Side-chain substitutions in a minibinder against a Corallococcus protein

The target is a DUF4437 domain-containing protein from Corallococcus.

Target sequence: MKTLSKFAAALVVVSAFGLATAKGKTEAAAFQQTAYDKLTWTEMMPGGPSVHVLWGDMKKGPYALLMKFPAGFDSGPHTHSADYHGVLVKGRMTNTSDGAAPAGAVEAGSTWDQPGKMVHRNQCAPESECVMLIAQDKPFDFAPAKAK

Starting binder sequence: KGIRALFDGNNQLVEVSTTSDDPRDRRYARRMQRVIRELLEDADEEERRIARTLTYMALMYFLDDDEDLDDEEEDEEFERMLRALRRVYRDYRR

In silico complex, binder last:
């Protein structure tokens, strides 16, 4: 009774959370679609960036996510350990990176590849929030750097 | 674990607290609060902003729900996280 009772309760909970698929079985991905205004966001810090993970696990990699900056948000200079690839989905951004020529703001549809270990800075223009797609093979991390 | 940090408008640490009833989560919150307050001693405005950012990044990684850890392993992960937080902050200040 002990094990079966816990298993039955766990099975119900697991069925609610983990058994849209049979437990321990693999199934093909189902079609999923979420309207933009129905997306849910997890704040990384109060008043700062928030994320919506599309797939994968940002602690382990690989992953893809949407990251939202409040209007006017400035990341400050920082590095990541690994390369990431970005696509601007909404808003207007200035992305600067040490060792690259200065560039002006970019509009939605723009892409960039950010080398790991290179100091860079992301700034969202004050007129609206910015949303970008980030894809990375490795875990997400962050190390602050001093401005040059 | 429900552990959170609250900073004021000058990026001074107000508290690290938890919504959890677990005594271990309360101990983690108190320990983290003490460590962050030590980092903020003599910190200037920019250094306080950086410490705030690092605190939230550390909490994000620790609060992940890796349920494969037992209590000792979780304690070790917590202390490893605090050591990394101190090291990254110290390296930034140098």
């Amino acid at each position: 009774m002990k094990t079966l009772s816990k298993f039955a309760a766990a099975l119900v909970v697991v069925s609610a959370f983990g058994l849209a698929t049979a437990k321990g079985k693999t199934e093909a991905a189902a079609f999923q679609q979420t309207a933009y205004d129905k997306l849910t966001w997890t704040e990384m810090m109060p008043g700062g960036p928030s994320v919506h993970v599309l797939w994968g696990d940002m602690k382990k990699g690989p992953y893809a996510l949407l990251m939202k900056f409040p209007a006017g948000f400035d990341s400050g200079p920082h590095t990541h350990s690994a390369d990431y690839h970005g696509v601007l989905v909404k808003g207007r951004m200035t992305n600067t990176s040490d060792g690259a020529a200065p560039a002006g703001a970019v509009e939605a549809g723009s892409t960039w590849d950010q080398p790991g270990k290179m100091v860079h800075r992301n700034q969202c223009a004050p007129e609206s929030e910015c949303v970008m797609l980030i894809a990375q093979d490795k875990p997400f991390d962050f190390a602050p750097a001093k401005a040059k | 674990k429900g552990i959170r940090a609250l900073f004021d408008g000058n990026n001074q640490l107000v508290e690290v607290s938890t919504t959890s009833d677990d005594p271990r989560d309360r101990r983690y919150a108190r320990r983290m609060q003490r460590v962050i307050r030590e980092l903020l001693e003599d910190a200037d405005e920019e250094e306080r902003r950086i410490a705030r950012t690092l605190t939230y990044m550390a909490l994000m990684y620790f609060l992940d729900d890796d349920e494969d850890l037992d209590d000792e392993e979780e304690d070790e992960e917590f202390e490893r996280m605090l050591r990394a937080l101190r090291r990254v902050y110290r390296d930034y200040r140098r």

Every effect reported here rests on a structure prediction model's assessment of the interface, so structures and outcomes alike are computed, not measured.

Problem 1. With the starting design as the baseline, what follows from changing binder Tyr92 to Leu in helix 3?

Solution. The modelled interaction gets weaker, so Tyr92 stays. Its ring lies against target Pro144, Ala145 and Lys146, a loop that the smaller leucine may cover poorly. The variant cannot be placed reliably, which leaves this reading tentative.

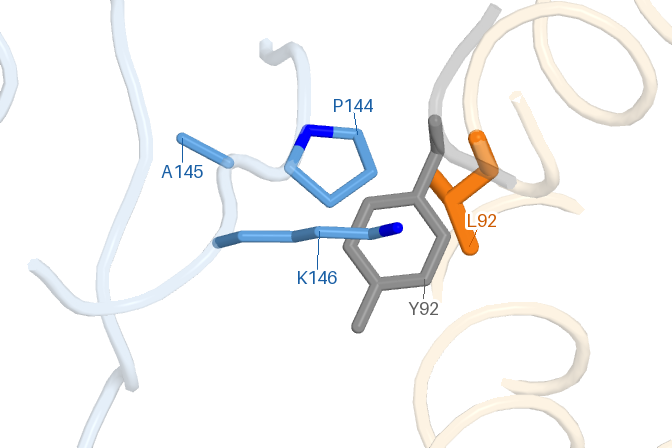
Tyr92 (gray) to Leu (orange), overlaid on the earlier pose, with target Pro144, Ala145 and Lys146 in blue. The close-ups each come from a single predicted structure, whose polar contacts are dashed; the description keeps to bonds found in a majority of the models.

Problem 2. How does the binder fare with Tyr61 to Leu in helix 2?

Solution. The substitution is computed to be favorable, and Leu61 enters the baseline. Tyrosine touches target Lys59 and forms backbone-mediated hydrogen bonds with it and Phe140. In a shifted pose, leucine instead meets the nonpolar target residues Met58 and Phe140, while binder Asp66 gains a salt bridge to target Lys60. The new packing or the repositioning may account for the gain.

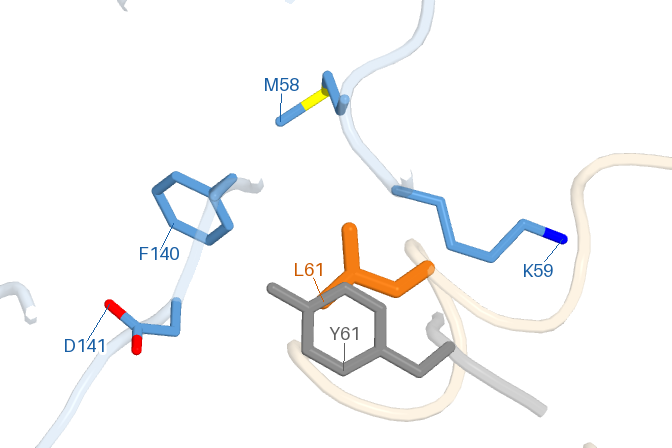
Tyr61 to Leu, with target Met58, Lys59, Phe140 and Asp141.

Problem 3. Next door in helix 2, what is the effect of Met60 to Ile?

Solution. The predicted interaction is about the same, and the baseline keeps Met60. Methionine reaches target Met44, Met58 and Phe140, whereas the shorter, branched isoleucine retains only Met44. The binder moves and its Asp66 loses the salt bridge to target Lys60. The contacts do not explain why these losses cost so little.

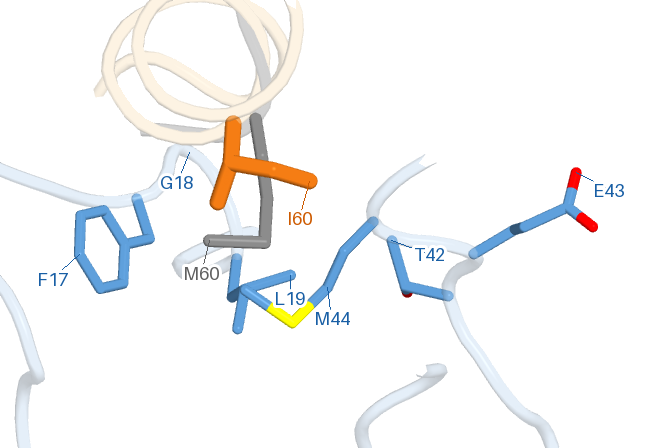
Met60 to Ile, with the old binder overlaid on the new pose near target Phe17, Leu19, Thr42 and Met44.

Problem 4. What happens when Glu77 to Gln removes a charge from the binder's helix 3?

Solution. The change is computed to be neutral and is not kept. Glutamate forms a salt bridge with target Lys59, while glutamine finds no lasting partner. Binder Arg94 gains a backbone hydrogen bond to target Lys146, and binder Asp66 parts from target Lys60. These salt bridges appear dispensable, perhaps because water competes for the charges.

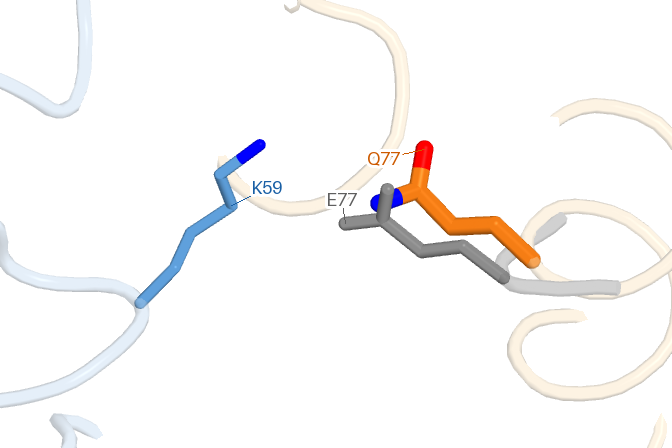
Glu77 to Gln, with target Lys59.

Problem 5. Does it matter if Tyr92 to Phe takes a hydroxyl from helix 3?

Solution. Modelled strength hardly changes, and Tyr92 remains. In this baseline tyrosine rests on target Pro144 and Lys146, and phenylalanine covers both plus Ala145. As the pose adjusts, binder Glu67 pairs with target Lys60 and binder Met60 leaves target Phe140. Taken with the leucine round, this suggests that the ring matters more than the hydroxyl.

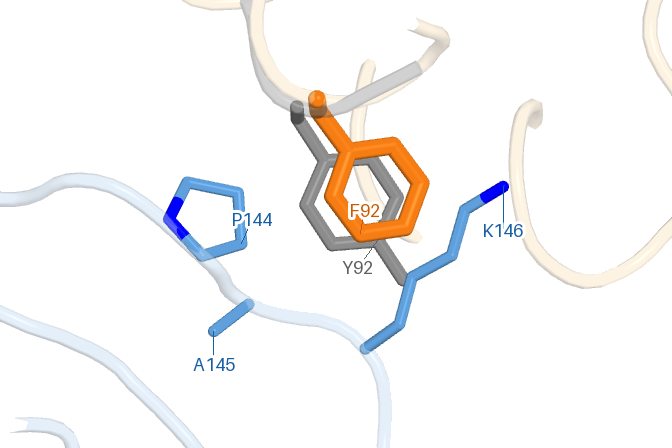
Tyr92 to Phe, with the old binder overlaid on the new pose beside target Pro144, Ala145 and Lys146.

Problem 6. What does Met60 to Phe do in the binder's helix 2?

Solution. The modelled interaction gets much stronger, and Phe60 is carried forward. The ring keeps methionine's contacts with target Met44 and Met58, gives up Phe140, and adds Thr42 and Val51. A broad, rigid side chain probably fills this largely nonpolar patch better than methionine or isoleucine. The gain comes despite losing the salt bridge from binder Asp66 to target Lys60.

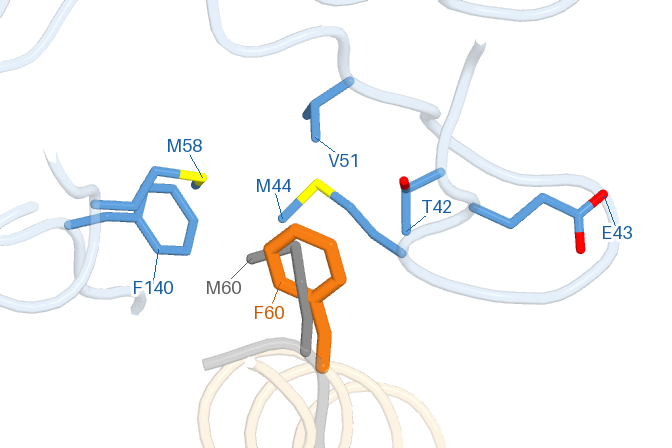
Met60 to Phe, with target Thr42, Glu43, Met44, Val51, Met58 and Phe140.

Problem 7. How does the binder respond to Tyr92 to Arg in helix 3?

Solution. This is computed to be strongly unfavorable, so the baseline stands. Tyrosine lies along target Pro144, Ala145 and Lys146, but the arginine variant has no dependable placement. A flexible, positive side chain is plausibly a poor replacement for a ring against proline, especially with a lysine nearby.

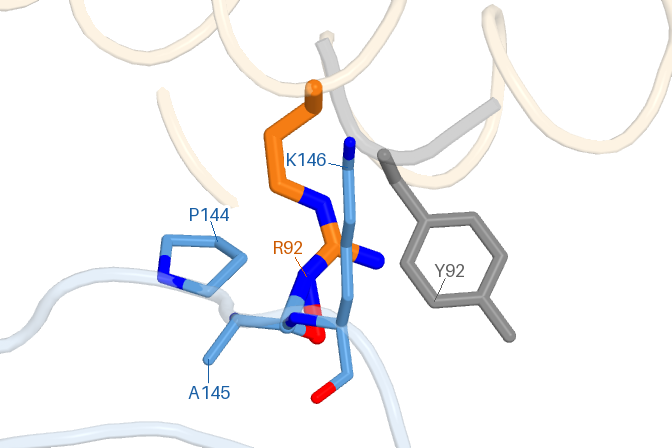
Tyr92 to Arg, with target Pro144, Ala145 and Lys146.

Problem 8. In the binder's helix 1, what comes of Arg31 to Lys?

Solution. The prediction is essentially unchanged, and Arg31 stays. Neither side chain keeps any contact with the target and both are positive, so the interface has little reason to respond.

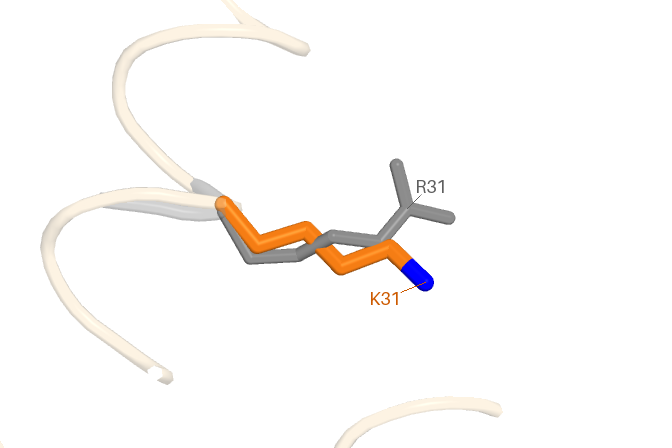
Arg31 to Lys, with the old binder overlaid on the new pose and no target residue near enough to draw.

Problem 9. What is the result of Ile50 to Met in helix 2?

Solution. A weaker modelled interaction leaves Ile50 in place. Both side chains touch target Pro144, and binder Leu54 even gains contact with target Phe142, so the contacts alone do not explain the loss. Branched isoleucine may hold its shape against the proline better than flexible methionine.

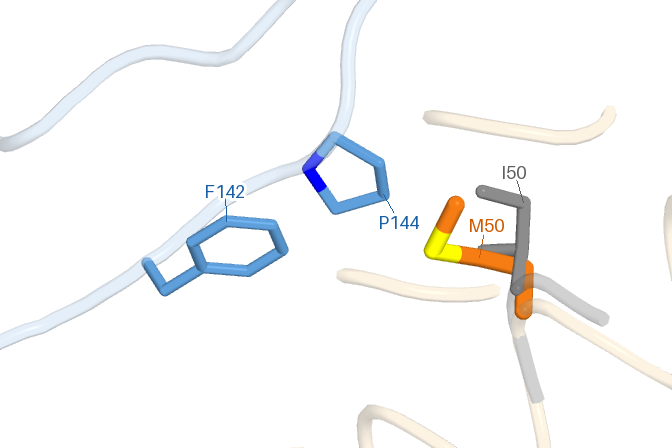
Ile50 to Met, with target Phe142 and Pro144.

Problem 10. What if Leu61 to Arg puts a charge in helix 2?

Solution. The computed interaction holds level, and the baseline retains Leu61. Leucine's packing against target Phe140 gives way to arginine's contact with Lys59 and hydrogen bonds to the backbones of both target residues. Binder Arg52 also gains a hydrogen bond to the backbone of target Pro46. Polar contacts seem to compensate for nonpolar ones here, although tyrosine fares less well with similar partners in the starting design.

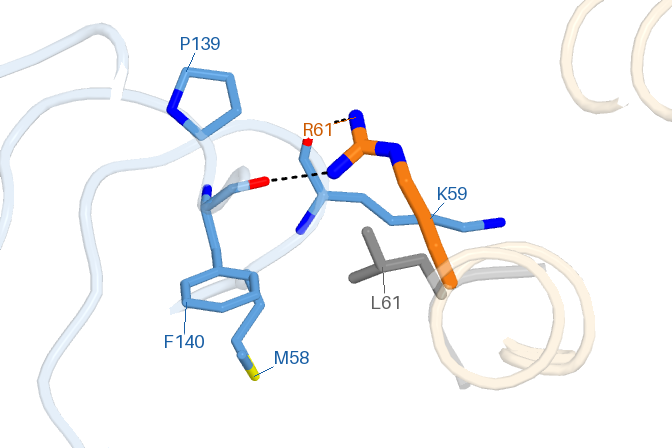
Leu61 to Arg, with target Met58, Lys59, Pro139 and Phe140.

Problem 11. At the end of helix 3, how does Arg93 to Asn fare?

Solution. It makes no appreciable difference to the prediction and is set aside. The backbone hydrogen bond between binder Arg93 and target Lys146 disappears as the pose shifts, and asparagine makes no persistent contact. That bond apparently contributes little.

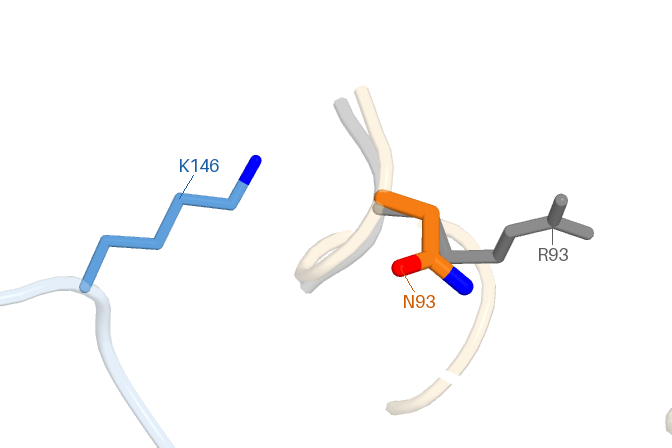
Arg93 to Asn, with target Lys146.

Problem 12. What follows from Leu54 to Tyr in the binder's helix 2?

Solution. The modelled interaction gets much weaker, so Leu54 is retained. Both residues sit against target Pro144, and no lost contact accounts for the drop. One possibility is that the larger ring and its polar hydroxyl fit poorly where the helix meets this loop.

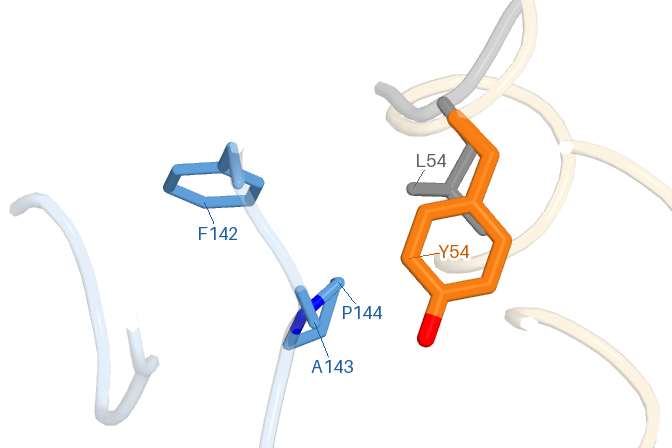
Leu54 to Tyr, with target Phe142, Ala143 and Pro144.

Problem 13. In the binder loop after helix 2, what does Asp64 to Met do?

Solution. The modelled interaction gets stronger, and Met64 joins the baseline. Aspartate has no stable partner, whereas methionine settles against target Met58 and makes a backbone hydrogen bond to target Lys59. Binder Phe62 gains a backbone hydrogen bond to that lysine too. The added nonpolar contact and bonding probably outweigh any repulsion from binder Asp66, now close to target Asp57.

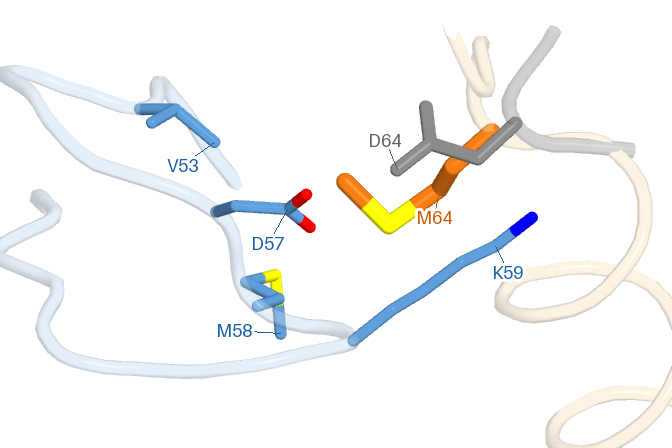
Asp64 to Met, with target Val53, Asp57, Met58 and Lys59.

Problem 14. How does the binder fare with Leu61 to Ala in helix 2?

Solution. The substitution is computed to be unfavorable and is dropped. Leucine leans on target Phe140 and has a backbone hydrogen bond to Lys59, while alanine meets target Val13 in an altered pose. Binder Val88 picks up target Pro144, but binder Phe62 loses its bond to target Lys59. A methyl group is probably too short to hold the site as leucine or arginine does.

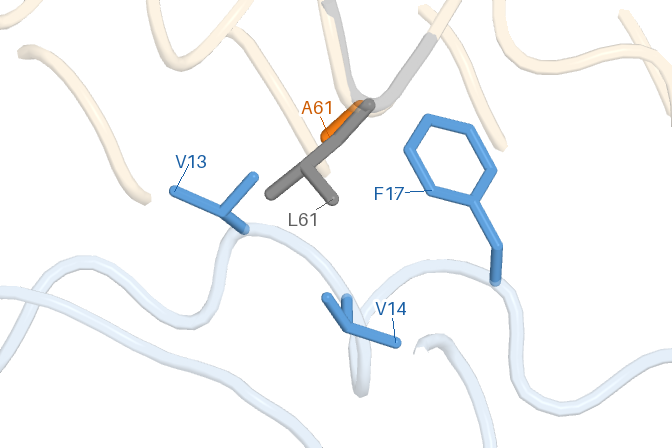
Leu61 to Ala, with the old binder overlaid on the new pose near target Val13, Val14 and Phe17.

Problem 15. What happens when Arg93 to Asp reverses a charge in helix 3?

Solution. The computed effect is strongly unfavorable, and Arg93 stays. Arginine only grazes target Lys146 in this baseline, and the variant's position on the target is uncertain. The contacts offer no explanation, since aspartate might be expected to attract lysine. With asparagine tolerated in an earlier round, the added negative charge is a likelier cause than the missing arginine.

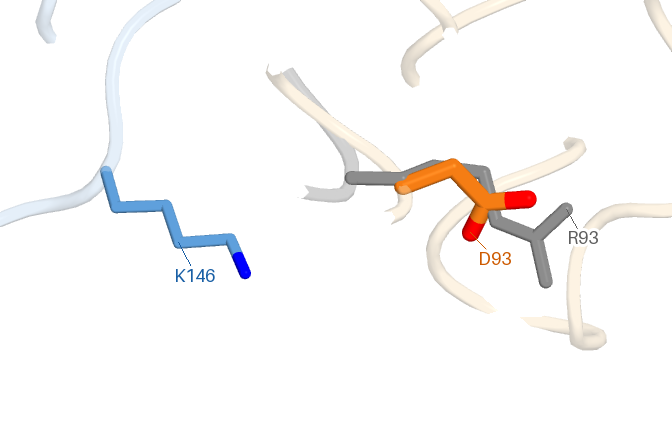
Arg93 to Asp, overlaid on the earlier pose, with target Lys146.

The best design overall combines Tyr61 to Leu, Met60 to Phe and Asp64 to Met. Its modelled interaction is much stronger than that of the starting design, and its interface is predicted with confidence.

Final binder sequence: KGIRALFDGNNQLVEVSTTSDDPRDRRYARRMQRVIRELLEDADEEERRIARTLTYMALFLFLMDDEDLDDEEEDEEFERMLRALRRVYRDYRR

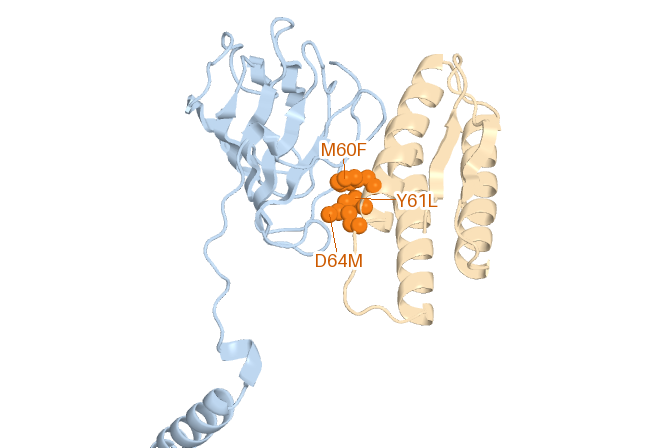
The whole final complex, with the target pale blue, the binder pale orange and the side chains that differ from the start as orange spheres.

Against this target, the predictions favor a mostly nonpolar face centered on binder helix 2. They prefer an aromatic ring at position 60, against target Thr42, Glu43, Met44, Val51 and Met58, and methionine over aspartate at 64, also against Met58. Position 61 suits leucine against target Phe140, with arginine a comparable alternative. Backbone hydrogen bonds from binder residues 61, 62 and 64 to target Lys59 accompany this packing.

Around target Pro144, the predictions favor branched aliphatic side chains, binder Ile50 and Leu54, together with tyrosine or phenylalanine at 92. Binder Thr53 and Met57 meet target Phe142, binder Tyr56 meets target Met45 and Pro46, and binder Val88 meets target Ala143, though no round tests these positions.

The binder substitutions to avoid, by these predictions, are methionine at 50, alanine or a return to tyrosine at 61, leucine at 92 and, above all, tyrosine at 54, arginine at 92 and aspartate at 93. Salt bridges to target Lys59 and Lys60 come and go with little computed effect, so the predictions favor attending first to the size and shape of the side chains that pack against the target.